This site, on a cytoplasmic protein from Bacillaceae, poses a mixed chemical problem. Its loops and short helices place aromatic and aliphatic side chains among acidic and basic ones, so an antibody must cover oily surface while satisfying nearby charges and backbone groups. Every structure and binding outcome described here is a computational prediction, not a measurement.

Target: MENHVKKAHRFSLNNRKDLEKDTICGCFYCLKIFSPVEITEWWDNEDTAVCPHCGIDSVIGESSGFPITKMFLKEMHKERF

Starting antibody Fv: VH: QVQLVESGPEMRKPGESLKISCKTSGYISRKLYIAWVRQLPGKGLQWMGIINLSNSDKRYHPSVQGHVTMSTDSSLTTAYLQWSSLKASDTGIYYCARALLMRGGTTLIESWGQGTLVTVSS VL: DIQLTQSPDSLAVSLGERATINCKSSQSLLDSKTGKNALAWYQHKSGQPPKLLFFWASNRESGVSDRFSGSGSGTDFTLTIDNLQAEDVALYYCQHYYDDIYNFGQGTKLEIK

In silico complex, binder last:
Amino acid sequence: MENHVKKAHRFSLNNRKDLEKDTICGCFYCLKIFSPVEITEWWDNEDTAVCPHCGIDSVIGESSGFPITKMFLKEMHKERF
Amino acid sequence: QVQLVESGPEMRKPGESLKISCKTSGYISRKLYIAWVRQLPGKGLQWMGIINLSNSDKRYHPSVQGHVTMSTDSSLTTAYLQWSSLKASDTGIYYCARALLMRGGTTLIESWGQGTLVTVSS
Amino acid sequence: DIQLTQSPDSLAVSLGERATINCKSSQSLLDSKTGKNALAWYQHKSGQPPKLLFFWASNRESGVSDRFSGSGSGTDFTLTIDNLQAEDVALYYCQHYYDDIYNFGQGTKLEIK
Repeated sequence: MENHVKKAHRFSLNNRKDLEKDTICGCFYCLKIFSPVEITEWWDNEDTAVCPHCGIDSVIGESSGFPITKMFLKEMHKERF
Repeated sequence: QVQLVESGPEMRKPGESLKISCKTSGYISRKLYIAWVRQLPGKGLQWMGIINLSNSDKRYHPSVQGHVTMSTDSSLTTAYLQWSSLKASDTGIYYCARALLMRGGTTLIESWGQGTLVTVSS
Repeated sequence: DIQLTQSPDSLAVSLGERATINCKSSQSLLDSKTGKNALAWYQHKSGQPPKLLFFWASNRESGVSDRFSGSGSGTDFTLTIDNLQAEDVALYYCQHYYDDIYNFGQGTKLEIK
């Protein structure tokens, strides 16, 4: 349980294929929850999502298996930032 | 959460060398940037430069170019700021800060170390 | 390089009132491709490291009170503090991150009247 948040961050890297199949994602920097179709910029050879709201590569999608909720995103924020 | 811990206060005479450190701890991104910002007596904050810890790419403010050197350790978790020859006018507080890579390729200072007091006097 | 000039250099505001701090850039900070202004605001209290308040001019950093707001575009930016509290006494700085050299403004000292 407590290690759950630490394991989630790797799903914010090289996540394009997964996000293209997802209907919901969230940013664990600015805590916004949104549709992956809003993503217009990708890093790491066009494979890592950049948040369209805050401009940071901190996006996680539902296919990660982690809950896309403000509570969980806030916990990821505390761990990473 | 990420922590930035700077080395302790330093006392030097003009002409002496100095190397101060900024150790990062907690969860660290592979896109880790450290900025150095100083506050001289009676002045505001002055951006000195930034280093990408992962590849040692760096930029200096022109006012300190050639006077200071930024570097990192082999573990890529500690940033250094060093002088080969200090001046009295270098007296001040030196902050290291974590900077985040932003859309468009710029960087944003997100969190700060506690600062290192450097005193240079005869 | 791009210079930032803050106004006023200092101000005193009564508790519960509004404080307004301006930052003017020597050239536009607006990236026309992204529609974002590369400007941040920092609070620096005595004995503490600086704290990020806003980035992209108006994006509030996590943990910053909703009494604070950032606004402006191009060359003119404003930090506003509503319902001023004693804990808001600090130096306030704008900083740009538009090009290669990320200058701060000179700072604005905020005090309780």

H: and L: mark the antibody's heavy and light chains, each numbered sequentially. Target residues have no prefix. Each variant is built on, and compared with, the best design so far: the incumbent.

## Variant 1: H:S29G + H:L101N + L:N59H

H:S29 hydrogen-bonds to R80, H:L101 rests on W43, and L:N59 bonds to the H53 backbone. The predicted effect is negative. H:N101 still meets W43 and L:H59 touches C54, but both hydrogen bonds vanish, as do H:Y27's contacts. An amide may also suit tryptophan less well than leucine does.

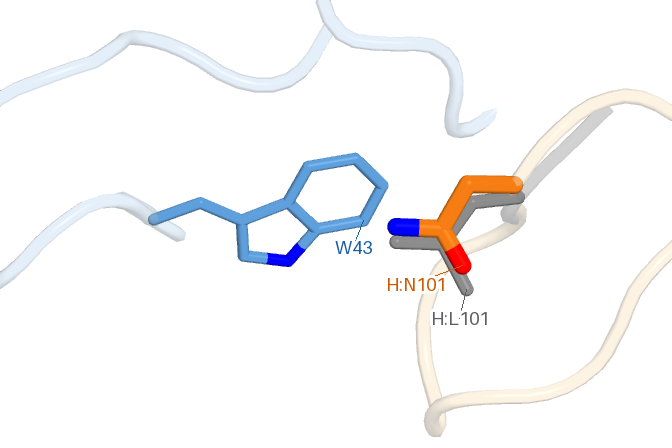
H:L101N beside W43, with the old side chain gray, the new one orange and the target blue. In every panel, a dashed line is a polar contact in that particular model; only those that persist from model to model count as bonds in the text.

## Variant 2: H:M102L + H:T106I + L:K36R

H:M102 lies against I56, H:T106 has no lasting contact, and L:K36 bonds to the H53 backbone. Predicted affinity is lower. H:L102 only grazes G55 and I56, H:I106 stays unengaged, and L:R36 switches to the P52 backbone. H:R98 also leaves F81, so the cause is unclear.

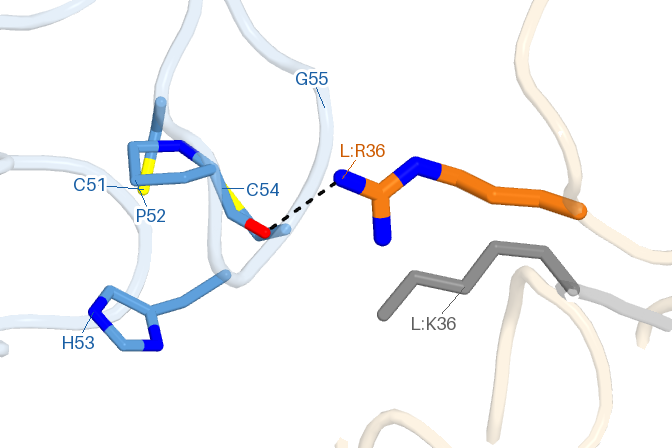
L:K36R beside P52, H53 and C54.

## Variant 3: H:S29Y + H:R103K + L:E61N

H:S29 bonds to R80. H:R103 forms a salt bridge with E41 and bonds to T40 and G55, while L:E61 bonds to and leans on Y29. The set is predicted to be neutral. H:K103 and L:N61 keep those hydrogen bonds, and H:Y29 gains one to D57, perhaps offsetting the lost salt bridge.

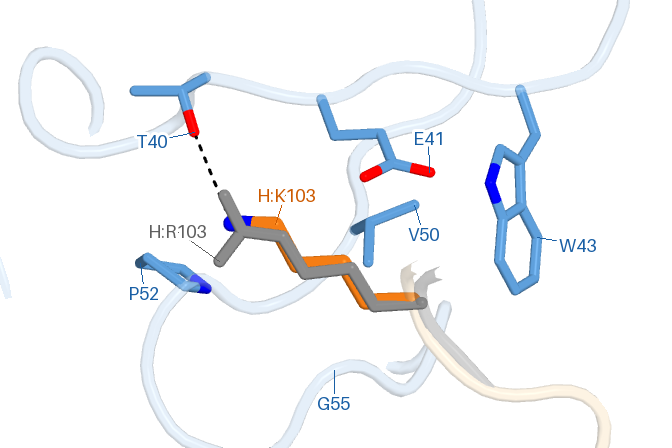
H:R103K near T40, E41 and G55.

## Variant 4: L:K36R

The lysine that bonds to the H53 backbone now changes alone. This is predicted to weaken binding. Arginine again bonds to P52 instead, and H:Y27 loses its bond to H9. With charge conserved, lysine's reach and shape probably matter.

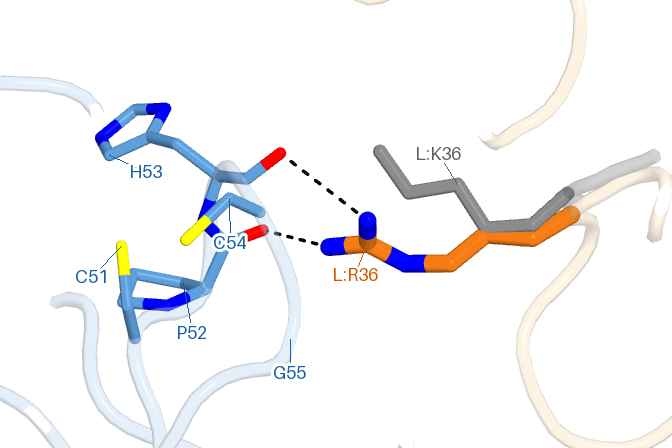
L:K36R along the target loop from C51 to G55.

## Variant 5: H:L100Q + L:N59L

H:L100 contacts Y29 and F81, and L:N59 bonds to the H53 backbone. The pair is predicted to stabilize the complex and becomes the incumbent. H:Q100 shifts to I56, while L:L59 settles against C54. Nonpolar contact there may outweigh the lost hydrogen bond, though neither substitution is tested alone.

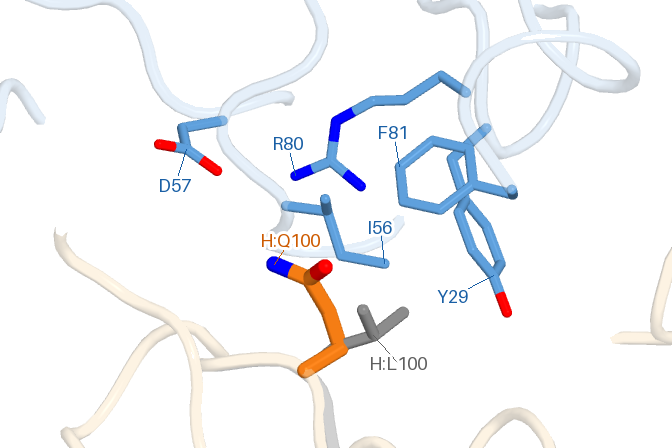
H:L100Q among Y29, I56 and F81.

## Variant 6: H:K31R + H:Q100L + H:M102L

H:K31 lies on W43 and pairs with D44 and D57, while H:Q100 and H:M102 both touch I56. Predicted affinity is higher, and all three carry forward. H:R31 keeps lysine's partners, H:L102 holds I56, and the restored H:L100 regains Y29 and F81. Leucine plausibly suits those rings, and arginine's broad charged tip may span two aspartates better, but the credit cannot be divided.

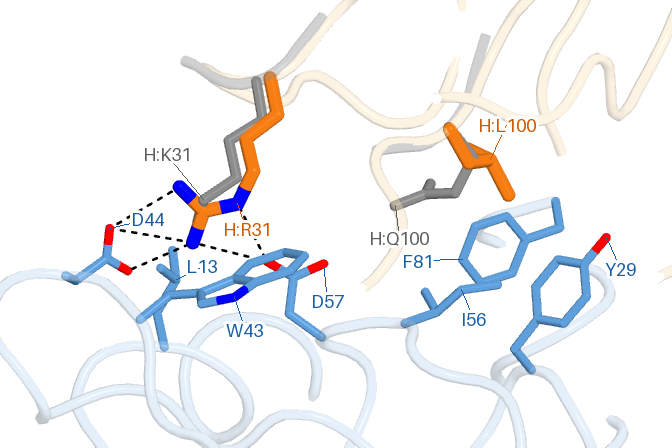
H:K31R and H:Q100L with W43, D44, D57, Y29 and F81.

## Variant 7: H:Y27F + H:I28Q + H:G104E

H:Y27 rests on H9 and R80, H:I28 brushes R80, and H:G104 skims E41. Predicted affinity is essentially unchanged. Positions 27 and 28 disengage, and H:E104 gains a backbone hydrogen bond to E41 while bringing two negative charges together. These effects may be small or may cancel.

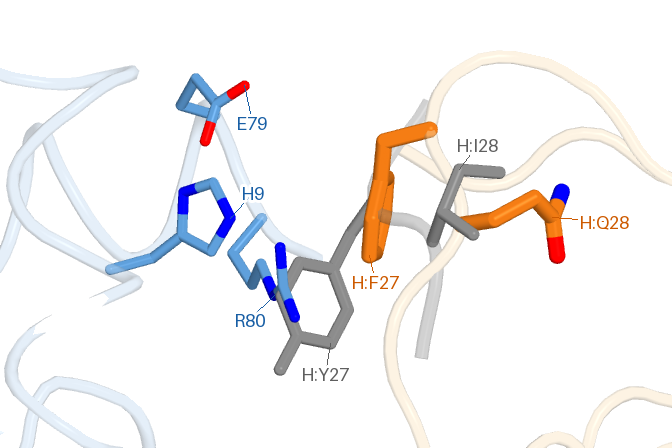
H:Y27F and H:I28Q near H9, E79 and R80.

## Variant 8: L:S62D

L:S62 sits against H77 on a target helix. Aspartate is predicted to be neutral. It trades that contact for a salt bridge with K74, which may only repay the cost of stripping water from the charges.

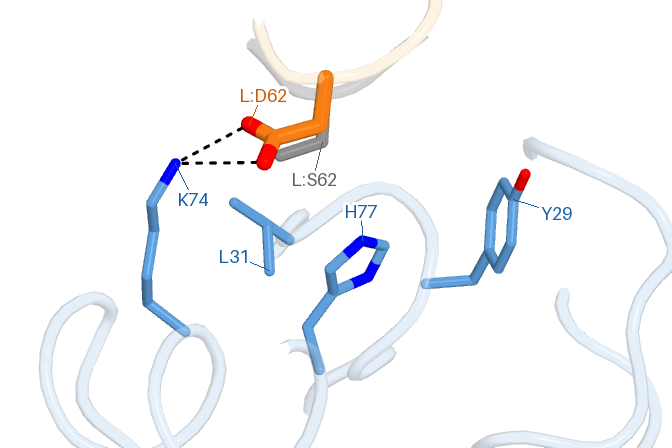
L:S62D near L31, K74 and H77.

## Variant 9: H:R31E + H:E110F

H:R31 engages W43, D44 and D57, and H:E110 touches Y29. The predicted effect is negligible. H:E31 loses all steady contact, while H:F110 finds F81 and H:S29 bonds to H9. Either these gains compensate, or the salt bridges matter less than they appear to.

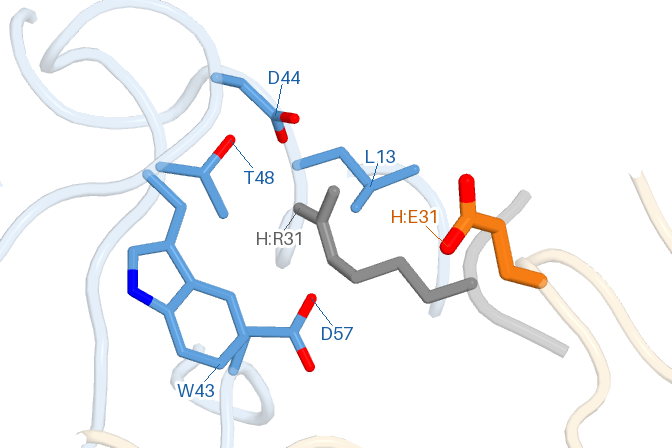
H:R31E near W43, D44 and D57.

## Variant 10: H:Y27H

H:Y27 lies against H9 and R80. Histidine leaves predicted affinity about level. The smaller ring gives up H9 but touches and hydrogen-bonds to R80, apparently an even trade.

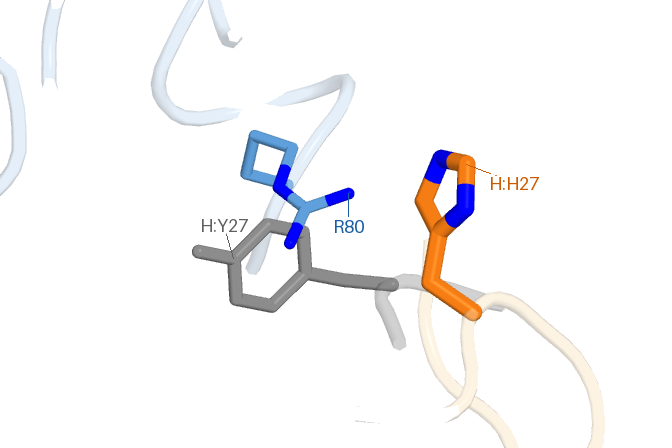
H:Y27H beside R80, with the old binder overlaid on the new pose.

## Variant 11: L:F55I + L:L59I

Framework residue L:F55 covers Y29 and C54, and L:L59 also meets C54. Together the substitutions are predicted to destabilize the complex. L:I55 scarcely reaches its partners, and L:I59 only brushes H53. Isoleucine branches close to the backbone and probably fills these spaces poorly, despite being hydrophobic.

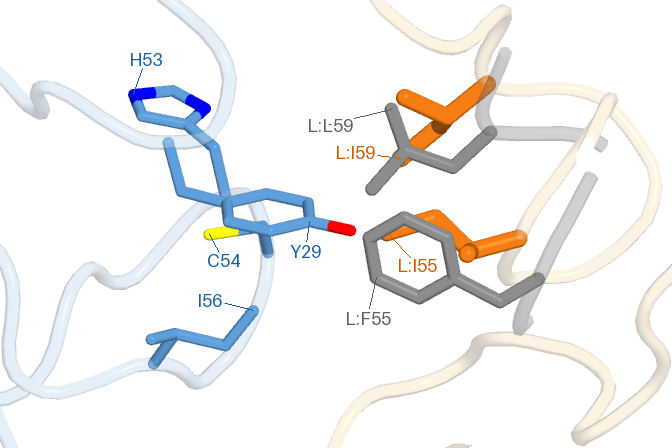
L:F55I and L:L59I near Y29, H53 and C54.

## Variant 12: H:I28V

H:I28 makes only glancing contact with R80. Shortening it is predicted to be neutral. Valine has no steady partner, suggesting that this side chain contributes little.

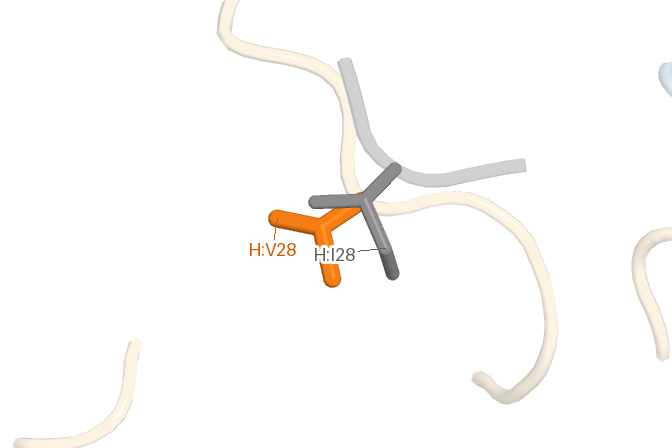
H:I28V, with no target residue near enough to draw.

## Variant 13: L:S62L

L:S62 touches H77. Leucine is predicted to strengthen binding and joins the incumbent. It keeps H77 and also reaches L31. This lone substitution likely works by covering nonpolar surface that serine cannot reach, and that aspartate did not engage.

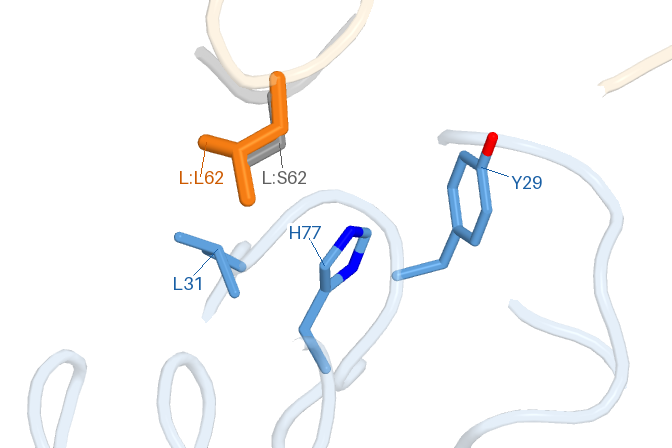
L:S62L beside Y29, L31 and H77.

## Variant 14: H:R31E + L:L62G

H:R31 contacts W43 and both aspartates, while L:L62 spans L31 and H77. The pair is predicted to be deleterious. Neither replacement holds the target, and H:R30 and H:R98 slip off L13 and F81. Losing leucine probably hurts, and the charge reversal, now without H:F110, may add to the cost.

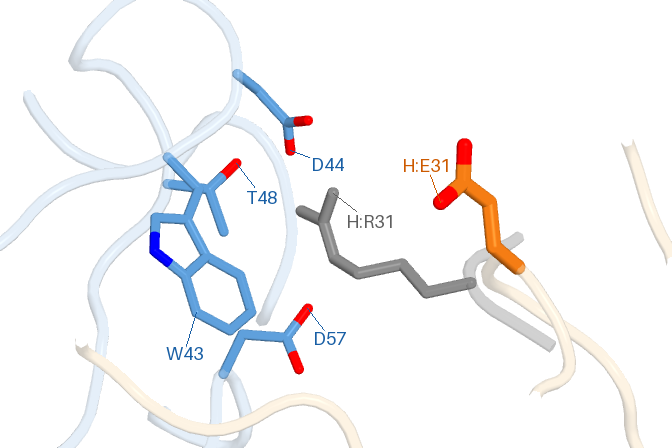
H:R31E near W43, D44, T48 and D57.

## Variant 15: H:Y27W + H:L102P + L:L59Y

H:Y27 bonds to R80 in the incumbent, H:L102 touches I56, and L:L59 meets C54. The predicted effect is strongly negative. H:W27 disengages, L:Y59 moves to H53, and H:P102 contacts G55 and I56 while its neighbor H:L101 loses W43. Proline may distort the CDR-H3 loop, though any of the three could contribute.

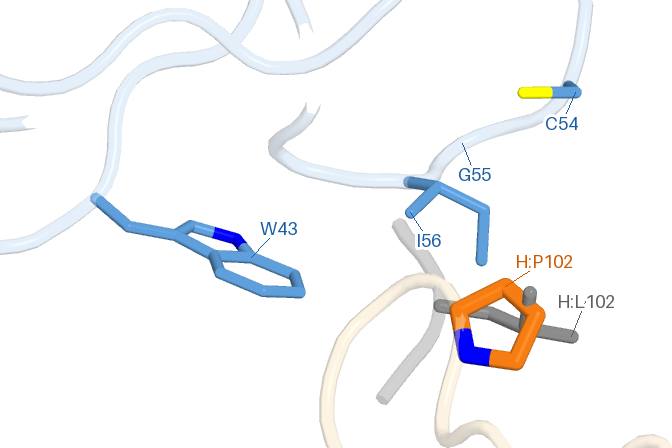
H:L102P near W43, G55 and I56.

## What the predictions favor

The best design is variant 13, carrying H:K31R + H:M102L + L:N59L + L:S62L. Its predicted affinity is far higher than the starting antibody's, and its interface is modelled with confidence.

Final design: VH: QVQLVESGPEMRKPGESLKISCKTSGYISRRLYIAWVRQLPGKGLQWMGIINLSNSDKRYHPSVQGHVTMSTDSSLTTAYLQWSSLKASDTGIYYCARALLLRGGTTLIESWGQGTLVTVSS VL: DIQLTQSPDSLAVSLGERATINCKSSQSLLDSKTGKNALAWYQHKSGQPPKLLFFWASLRELGVSDRFSGSGSGTDFTLTIDNLQAEDVALYYCQHYYDDIYNFGQGTKLEIK

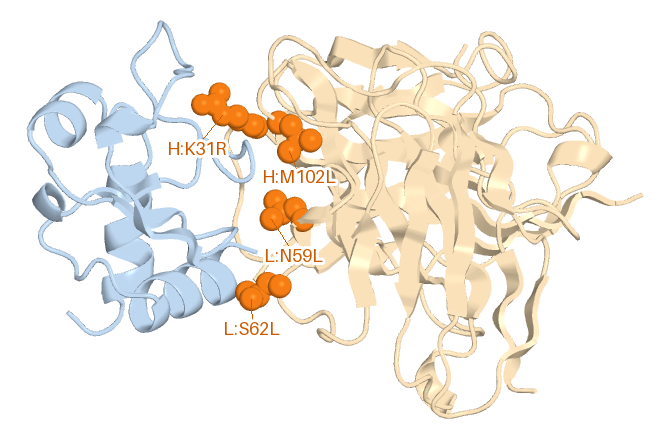
The final complex, with the target pale blue, the binder pale orange and side chains that differ from the start as orange spheres.

The predictions favor well-shaped nonpolar side chains. The clearest case is leucine at L:62, against L31 and H77. The best design also places leucines at H:100, H:101 and H:102 over Y29, F81, W43 and I56, with L:F55 and L:L59 covering C54.

Among polar contacts, lysine is preferred to arginine at L:36, facing the H53 backbone. L:W56, H:R98 and H:R103 bond to the backbones of C54, R80 and G55, and L:E61 bonds to Y29. Arginine at H:31 complements D44 and D57, though the evidence that it is needed is mixed. H:27 tolerates histidine, and H:28 appears permissive.

Combinations that put isoleucine at L:55 and L:59, glycine at L:62 or proline at H:102 are best avoided. An added salt bridge should not be assumed to help: at L:62, nonpolar contact is what raises predicted affinity.